Q: The target is the copper chaperone PCu(A)C from Rhodobacterales.

Target sequence: MKEKILTGALAALLTFGGLSTPVAADSQEILVDDVWARATIGVSRPAAVYFTLRNTGGDAVKLIGFETTIAKRAEAHRLKIDANGISTMEPAGEILLRPGNDLVFEPGGLHIMLMGLQEPLVEGDSIQLDLLFDDGGRMPVNVRVRGIAARGPRN

Starting minibinder: DIEEIFEMIFDSLFTASLELSNEIIQIRFQRLKRSIKSSIDEGAEELLDALEAAYEDAIYYIYYKNR

Computed backbone of the complex, before any changes:
């Protein structure tokens, strides 16, 4: 069903016939899966959020920011471990998501660092995080809080 | 209690970070992980999960405080 084909841009044409909407800065078909975080003890330490994004659309988009009421700041960071086992962490900045690609946030790699938590993340709860894209799109996601020693979205 | 184990590991790593370089801490962490894998048959998986999680949080915290 082409429900996004509305009379908006073409209302002056006809009352019957095909409906089409402007395909301006409409968000790409971005799917999100496996959104999780580990529980925290208190609020004094940063937390990390993990997920997988899939761009099923035809155009690249950039993931440029994050918003949540649970923390004062949310930023993407990248953790790398070199051949000697030495970990380094750096801001990821804006991240390009090409058509047909997955972007994986997981322990040991990319994560969303939540800084200045307003309340502890409690196992079994959900929190909301908004993903912000360079096309003006805003994607709300629900983060499932897992156990303090969790290593993935389901274990 | 997994939370108690987690906090003991985190506090030990953070305390070590006050006197030792991050490189030395990471080397000691890898040695501890190997020792657990080689010495503990039952319950090692849960302990290793807590160790990895606490180490990860300690890295995030140290990075955050040092920026």
């Amino acid at each position: 069903m082409k429900e996004k084909i509305l009379t908006g841009a073409l209302a002056a044409l006809l009352t019957f016939g095909g409906l089409s909407t402007p395909v301006a800065a409409d968000s790409q078909e971005i799917l999100v899966d496996d959104v999780w975080a580990r529980a925290t003890i208190g609020v004094s330490r940063p937390a990390a959020v993990y997920f997988t994004l899939r761009n099923t659309g035809g155009d690249a988009v950039k993931l440029i920011g994050f918003e949540t009421t649970i923390a004062k700041r949310a930023e993407a960071h990248r953790l790398k471990i070199d051949a000697n086992g030495i970990s380094t962490m750096e801001p990821a900045g804006e991240i390009l998501l090409r058509p047909g690609n997955d972007l994986v946030f997981e322990p040991g790699g990319l994560h969303i660092m939540l800084m200045g938590l307003q309340e502890p993340l409690v196992e079994g709860d959900s929190i909301q995080l908004d993903l912000l894209f360079d096309d003006g799109g805003r994607m709300p996601v629900n983060v499932r809080v897992r156990g303090i020693a969790a290593r993935g979205p389901r274990n | 209690d997994i939370e108690e184990i987690f906090e003991m590991i985190f506090d030990s790593l953070f305390t070590a970070s006050l006197e030792l370089s991050n490189e030395i801490i990471q080397i000691r962490f890898q040695r501890l992980k190997r020792s657990i894998k080689s010495s503990i048959d039952e319950g090692a998986e849960e302990l290793l999960d807590a160790l990895e999680a606490a180490y990860e949080d300690a890295i995030y915290y140290i990075y955050y405080k040092n920026r």

A: All structures here are computed, so every effect on binding is a prediction rather than a measurement.

Q: What happens with asparagine in place of the binder's Asp11 and threonine in place of its Tyr64?

A: The mutant ranks about level with the starting design, which remains the incumbent. Position 11 only grazes the target's Arg45 either way, and threonine keeps the tyrosine's contacts with the target's Pro46 and Met115.

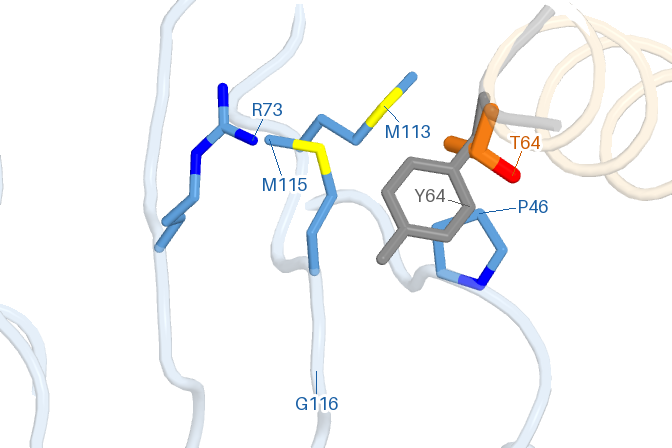
Threonine in place of Tyr64 near Pro46 and Met115, with the old side chain gray, the new one orange and target residues blue. In every panel, a dashed line is a polar contact in that particular model; a bond that most other predictions lack is treated as absent in the text.

Q: And aspartate in place of Glu42?

A: Predicted binding is essentially unchanged, so the incumbent stays. Neither acid makes lasting contact with the target from this binder loop.

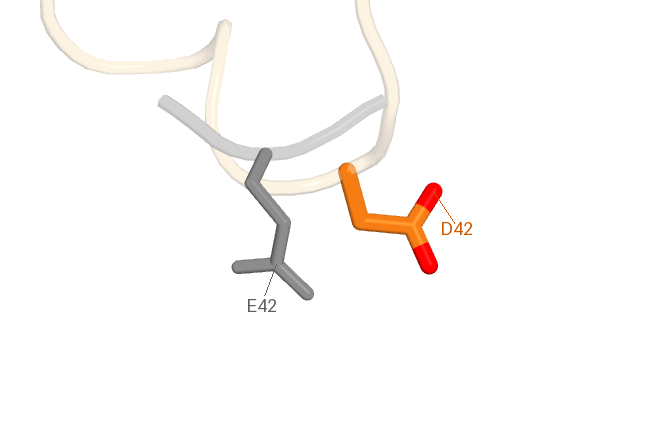
Aspartate in place of Glu42, with the old binder laid onto the new pose and no target residue close enough to draw.

Q: What about glutamine in place of Glu7, in the first helix?

A: It ranks lower and is dropped. Glutamate lies against the target's Ile41 and forms a salt bridge with its Arg45. Glutamine offers only a hydrogen bond to that arginine, suggesting the negative charge matters.

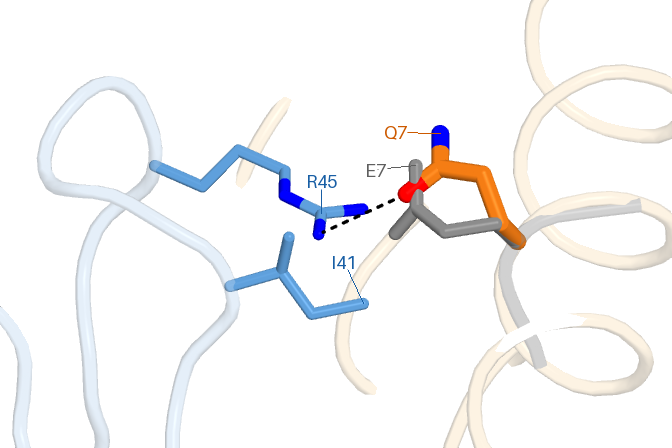
Glutamine in place of Glu7, beside the target's Ile41 and Arg45.

Q: Phenylalanine in place of Tyr61, in the third helix?

A: This is a better predicted binder and becomes the incumbent. Tyrosine touches the target's Arg45 and Pro46, while phenylalanine keeps only Arg45. The binder's Gln26 also gains a hydrogen bond to the backbone of the target's Gly85. The hydroxyl may cost more to bury than it returns.

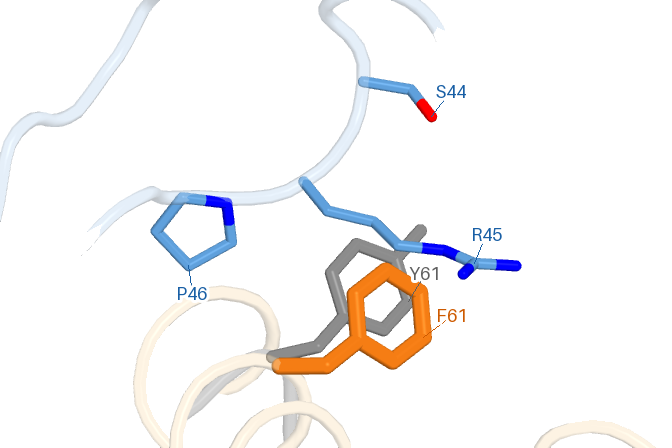
Phenylalanine in place of Tyr61, by the target's Ser44, Arg45 and Pro46.

Q: How does aspartate fare in place of Ala53, on the same helix?

A: It ranks far lower and is discarded. Alanine nestles against the target's Arg38 and Ala149, whereas the mutant cannot be placed reliably. Despite the nearby arginine, there may be too little room for an acid.

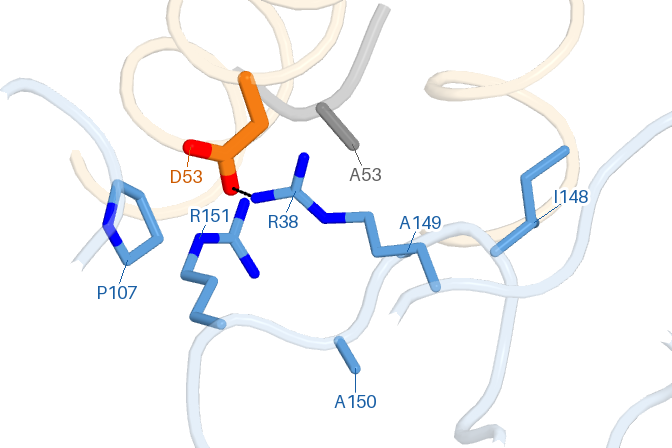
Aspartate in place of Ala53, near the target's Arg38, Ala149 and Arg151.

Q: And lysine in place of Ala53?

A: Also a much poorer predicted binder, again without a dependable pose. Since both charges fail, this spot probably needs something small and uncharged. Alanine stays.

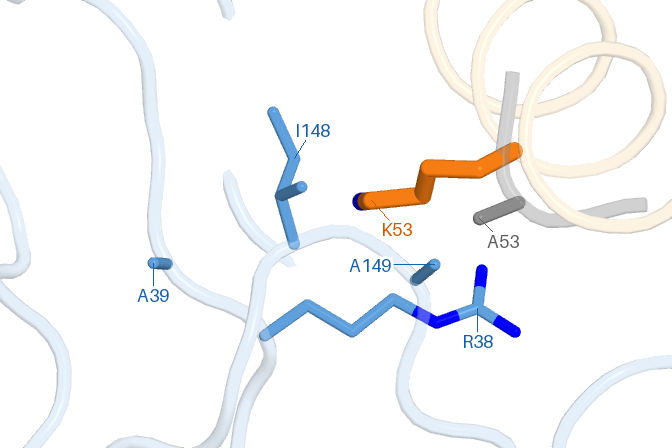
Lysine in place of Ala53, near the target's Arg38, Ile148 and Ala149.

Q: What of glutamate in place of Asp49, with arginine in place of Glu56?

A: The pair is predicted to weaken binding sharply and is not kept. In the incumbent, Asp49 forms a salt bridge with the target's Arg151, while Glu56 pairs with its Arg38 and hydrogen-bonds to its Tyr50. The mutant has no trustworthy pose. Repulsion between the new arginine and Arg38 is plausible, but neither replacement is isolated.

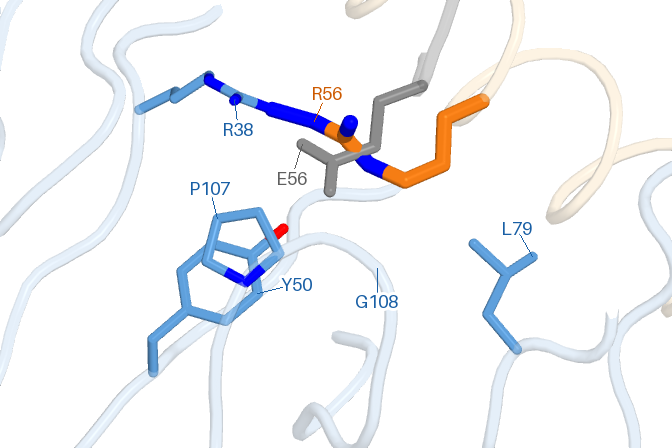
Arginine in place of Glu56, near the target's Arg38, Tyr50 and Pro107.

Q: Valine in place of Tyr64?

A: The ranking hardly moves, and tyrosine stays. Like threonine, valine still reaches the target's Pro46 and Met115, so an aromatic ring seems unnecessary here.

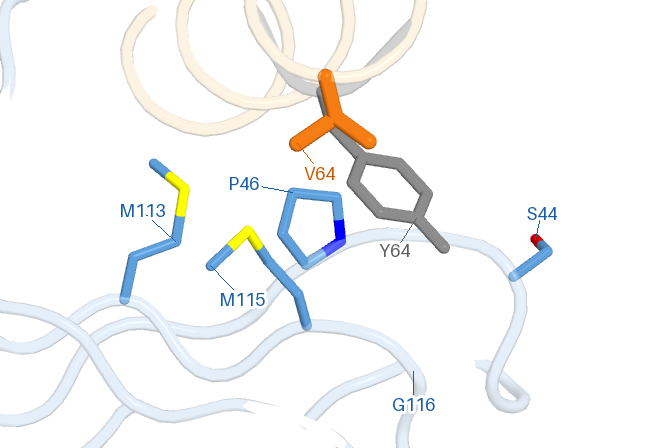
Valine in place of Tyr64, by the target's Pro46 and Met115.

Q: Tyrosine in place of Asn22, in the second helix?

A: It ranks higher and is carried forward. Asparagine hydrogen-bonds to the backbone of the target's Ser87; tyrosine instead rests against Thr88 on that strand. The binder's Ile59 also gains contact with the target's Leu79. Broader packing may outweigh the lost hydrogen bond.

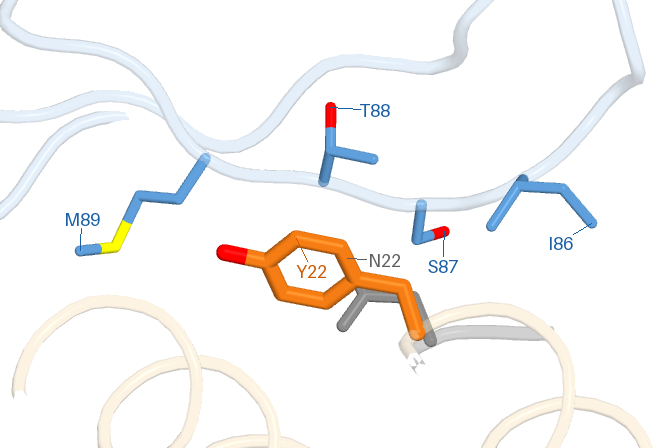
Tyrosine in place of Asn22, along the target's Ile86, Ser87 and Thr88.

Q: Tyrosine in place of Phe6?

A: That is predicted to weaken binding, so phenylalanine remains. Both rings touch the target's Ile148, and tyrosine also reaches its Ile41, but the binder's Ile2 and Glu3 lose hold of Ile148. A hydroxyl among these nonpolar side chains may nudge the first helix aside.

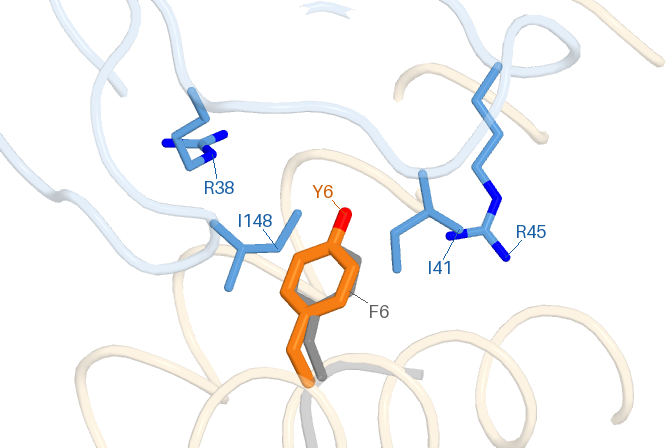
Tyrosine in place of Phe6, near the target's Ile41 and Ile148.

Q: Valine in place of Ile2?

A: The two rank alike, leaving the incumbent in place. The shorter side chain gives up the target's Ala149 but keeps its Ile148, which appears sufficient.

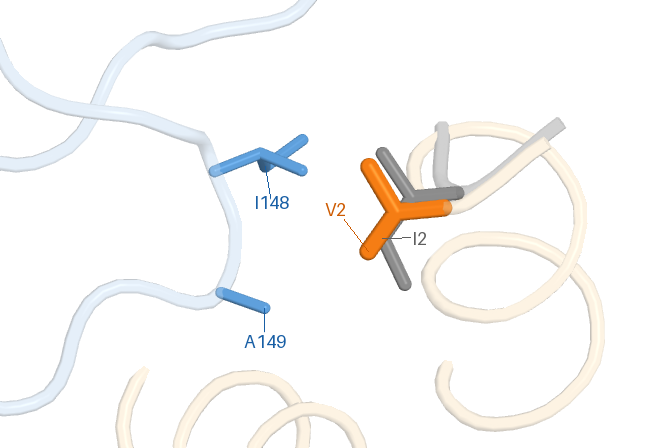
Valine in place of Ile2, by the target's Ile148 and Ala149.

Q: What about histidine in place of Glu56, together with tryptophan in place of Tyr63?

A: The mutant is a better predicted binder, and both replacements enter the incumbent. Histidine stays against the target's Pro107 but forfeits salt bridges to its Arg38 and Arg151, the latter passing to the binder's Asp49. Tryptophan loses the tyrosine's hydrogen bond to the target's His77, yet still covers His77, Met89, Pro91 and Met113 and extends to Met115. A broad ring plausibly suits this methionine-rich patch, though the credit cannot be divided.

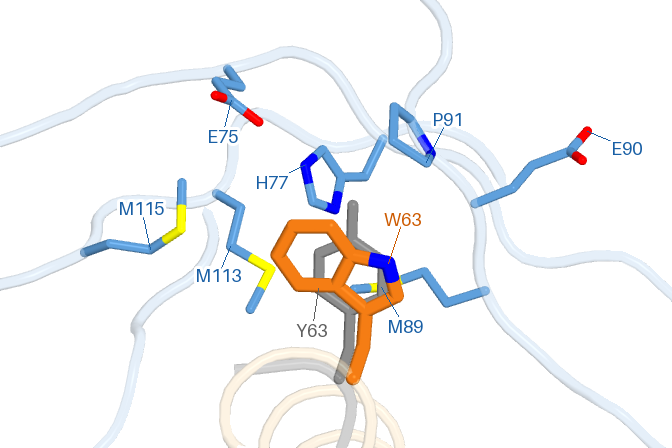
Tryptophan in place of Tyr63, among the target's His77, Met89, Pro91, Met113 and Met115.

Q: Methionine in place of Tyr60?

A: It makes no clear difference to the ranking, and tyrosine is retained. Both touch the target's Ala48, Met89, His111 and Met113. Methionine trades contact with Leu79 and a hydrogen bond to Tyr50 for the target's Pro46 and Ala47. Filling this pocket with hydrophobic bulk seems to be what counts.

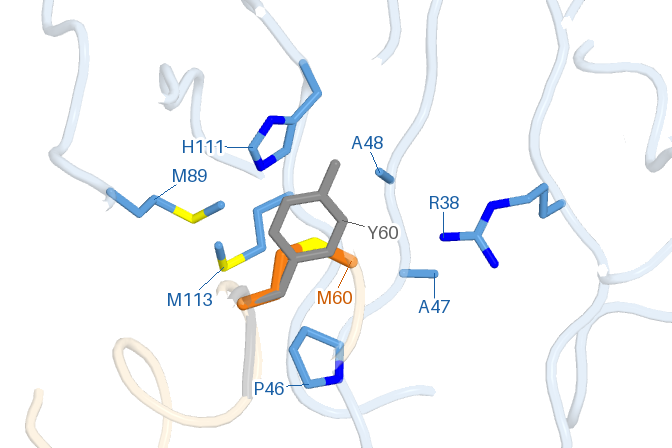
Methionine in place of Tyr60, among the target's Ala48, Met89, His111 and Met113.

Q: Phenylalanine in place of Tyr55?

A: It ranks much lower, with no reliable pose, and is set aside. The tyrosine merely brushes the target's Ser87, so the contacts do not explain the drop.

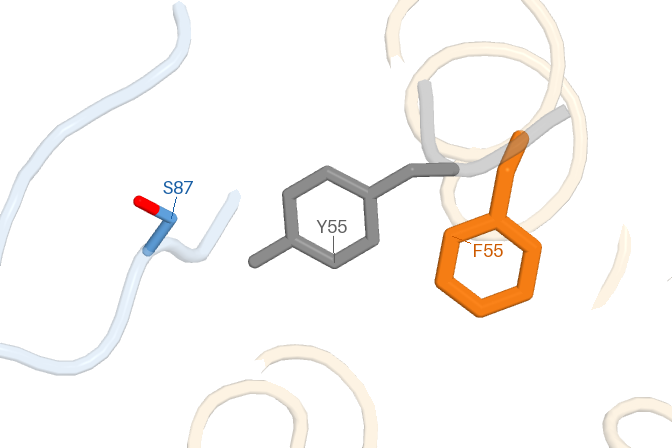
Phenylalanine in place of Tyr55 near the target's Ser87, with the mutant laid onto the earlier design's pose.

Q: Lysine in place of Glu23?

A: This is predicted to weaken binding greatly, so glutamate stays. Both lie against the target's Ile86, but farther off, the binder's Glu7 loses its salt bridge to the target's Arg45 and its contact with Ile41. The binder appears to shift, for reasons the local contacts leave unclear.

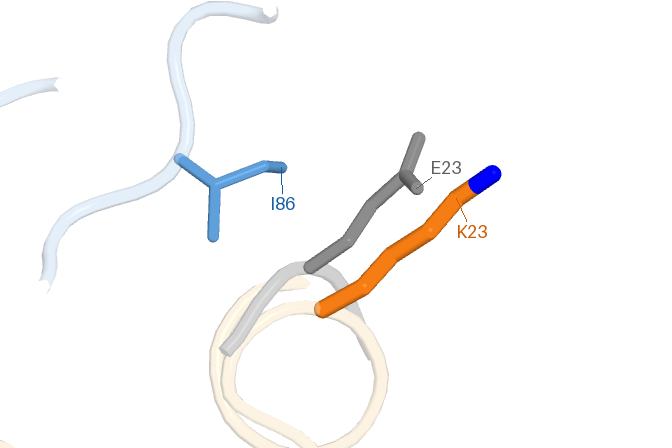
Lysine in place of Glu23, beside the target's Ile86.

Q: Alanine in place of Ser39, along with tyrosine in place of Phe61?

A: The combination ranks far lower and is dropped. Position 39 stays clear of the target, and either ring at 61 meets the target's Arg45. The direction agrees with the earlier preference for phenylalanine, but the contacts do not account for so large a fall, and the alanine may contribute.

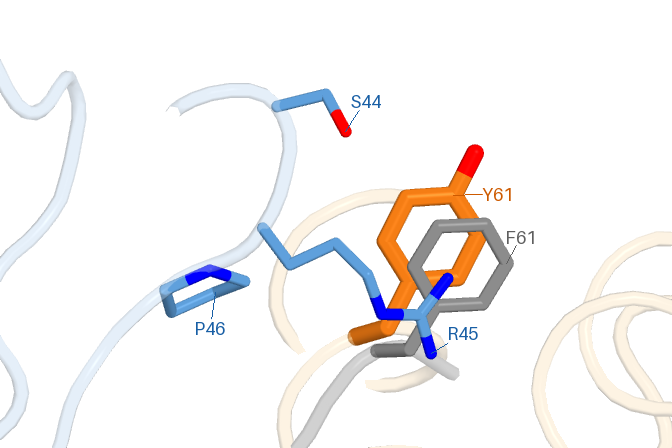
Tyrosine in place of Phe61, by the target's Ser44, Arg45 and Pro46.

Q: Leucine in place of Ile59?

A: It is a poorer predicted binder, and isoleucine remains. Isoleucine skims the target's Leu79 and its strand from Ser87 to Met89. Leucine settles against Leu79, while the binder's Asp57 loses its salt bridge to the target's Arg38. The different branching may reposition the third helix.

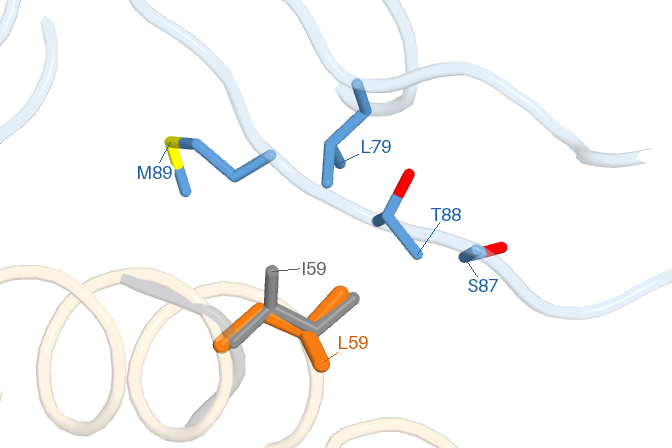
Leucine in place of Ile59, near the target's Leu79, Thr88 and Met89.

Q: Glutamine in place of Glu7, this time with lysine in place of Tyr60?

A: The mutant ranks far below the incumbent, which stands. Glutamine loses the salt bridge to the target's Arg45. Lysine keeps the target's Ala48 and Met89, but loses Leu79, His111, Met113 and the hydrogen bond to Tyr50. Glutamine alone ranked lower in an earlier design, and a charge in the hydrophobic pocket probably adds to the cost.

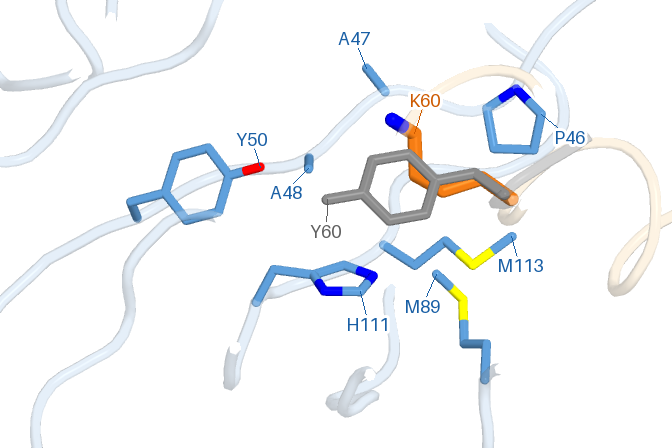
Lysine in place of Tyr60, near the target's Pro46, Ala48 and Met89.

Q: Tyrosine in place of Phe10?

A: It is a far poorer predicted binder and is not adopted. Phenylalanine lies against the target's Arg45, while the mutant yields no convincing pose. There may be no room or partner for the hydroxyl.

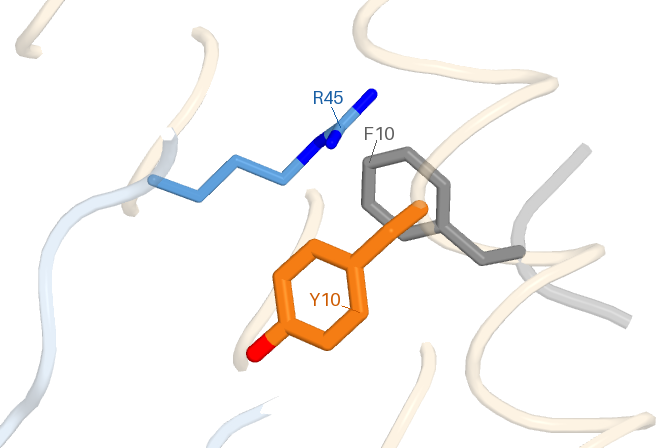
Tyrosine in place of Phe10, beside the target's Arg45.

Q: Which design is best overall?

A: The incumbent carrying Tyr22, His56, Phe61 and Trp63. It ranks far higher than the start, and its interface is predicted with confidence.

Its sequence: DIEEIFEMIFDSLFTASLELSYEIIQIRFQRLKRSIKSSIDEGAEELLDALEAAYHDAIYFIWYKNR

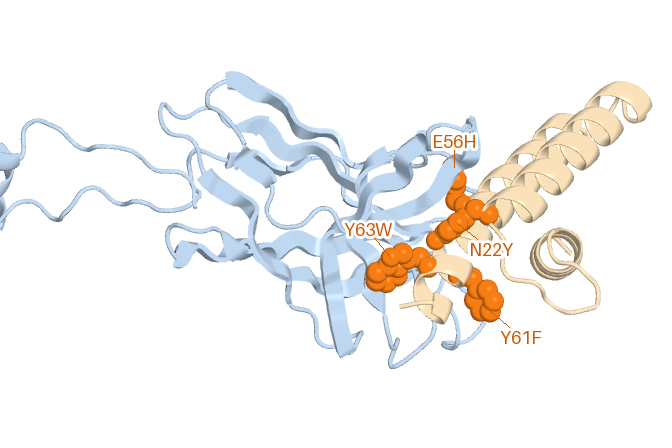
The final complex, with the target pale blue, the binder pale orange and side chains that differ from the start as orange spheres.

Q: What does this target want from a binder?

A: The predictions favor large hydrophobic side chains over the target's methionine-rich strands: tyrosine or methionine at binder position 60, and tryptophan at 63, which is supported only alongside histidine at 56. They also favor tyrosine at 22 against the target's Thr88, and phenylalanine at 6 by its Ile148 and at 10 and 61 by its Arg45.

In the best model, acids meet the target's arginines: Glu7 with Arg45, Asp49 with Arg151 and Asp57 with Arg38. The binder's Gln26 hydrogen-bonds to the target's backbone at Gly85 and Ser87. Positions 2 and 64 tolerate smaller side chains.

The predictions disfavor larger, charged residues at 53, removing the charge at 7, hydroxyls on the three phenylalanines, lysine at 23 and leucine at 59. Arginine at 56 and lysine at 60 are suspect, though seen only in paired replacements. They also favor keeping Tyr55, however slight its contact with the target.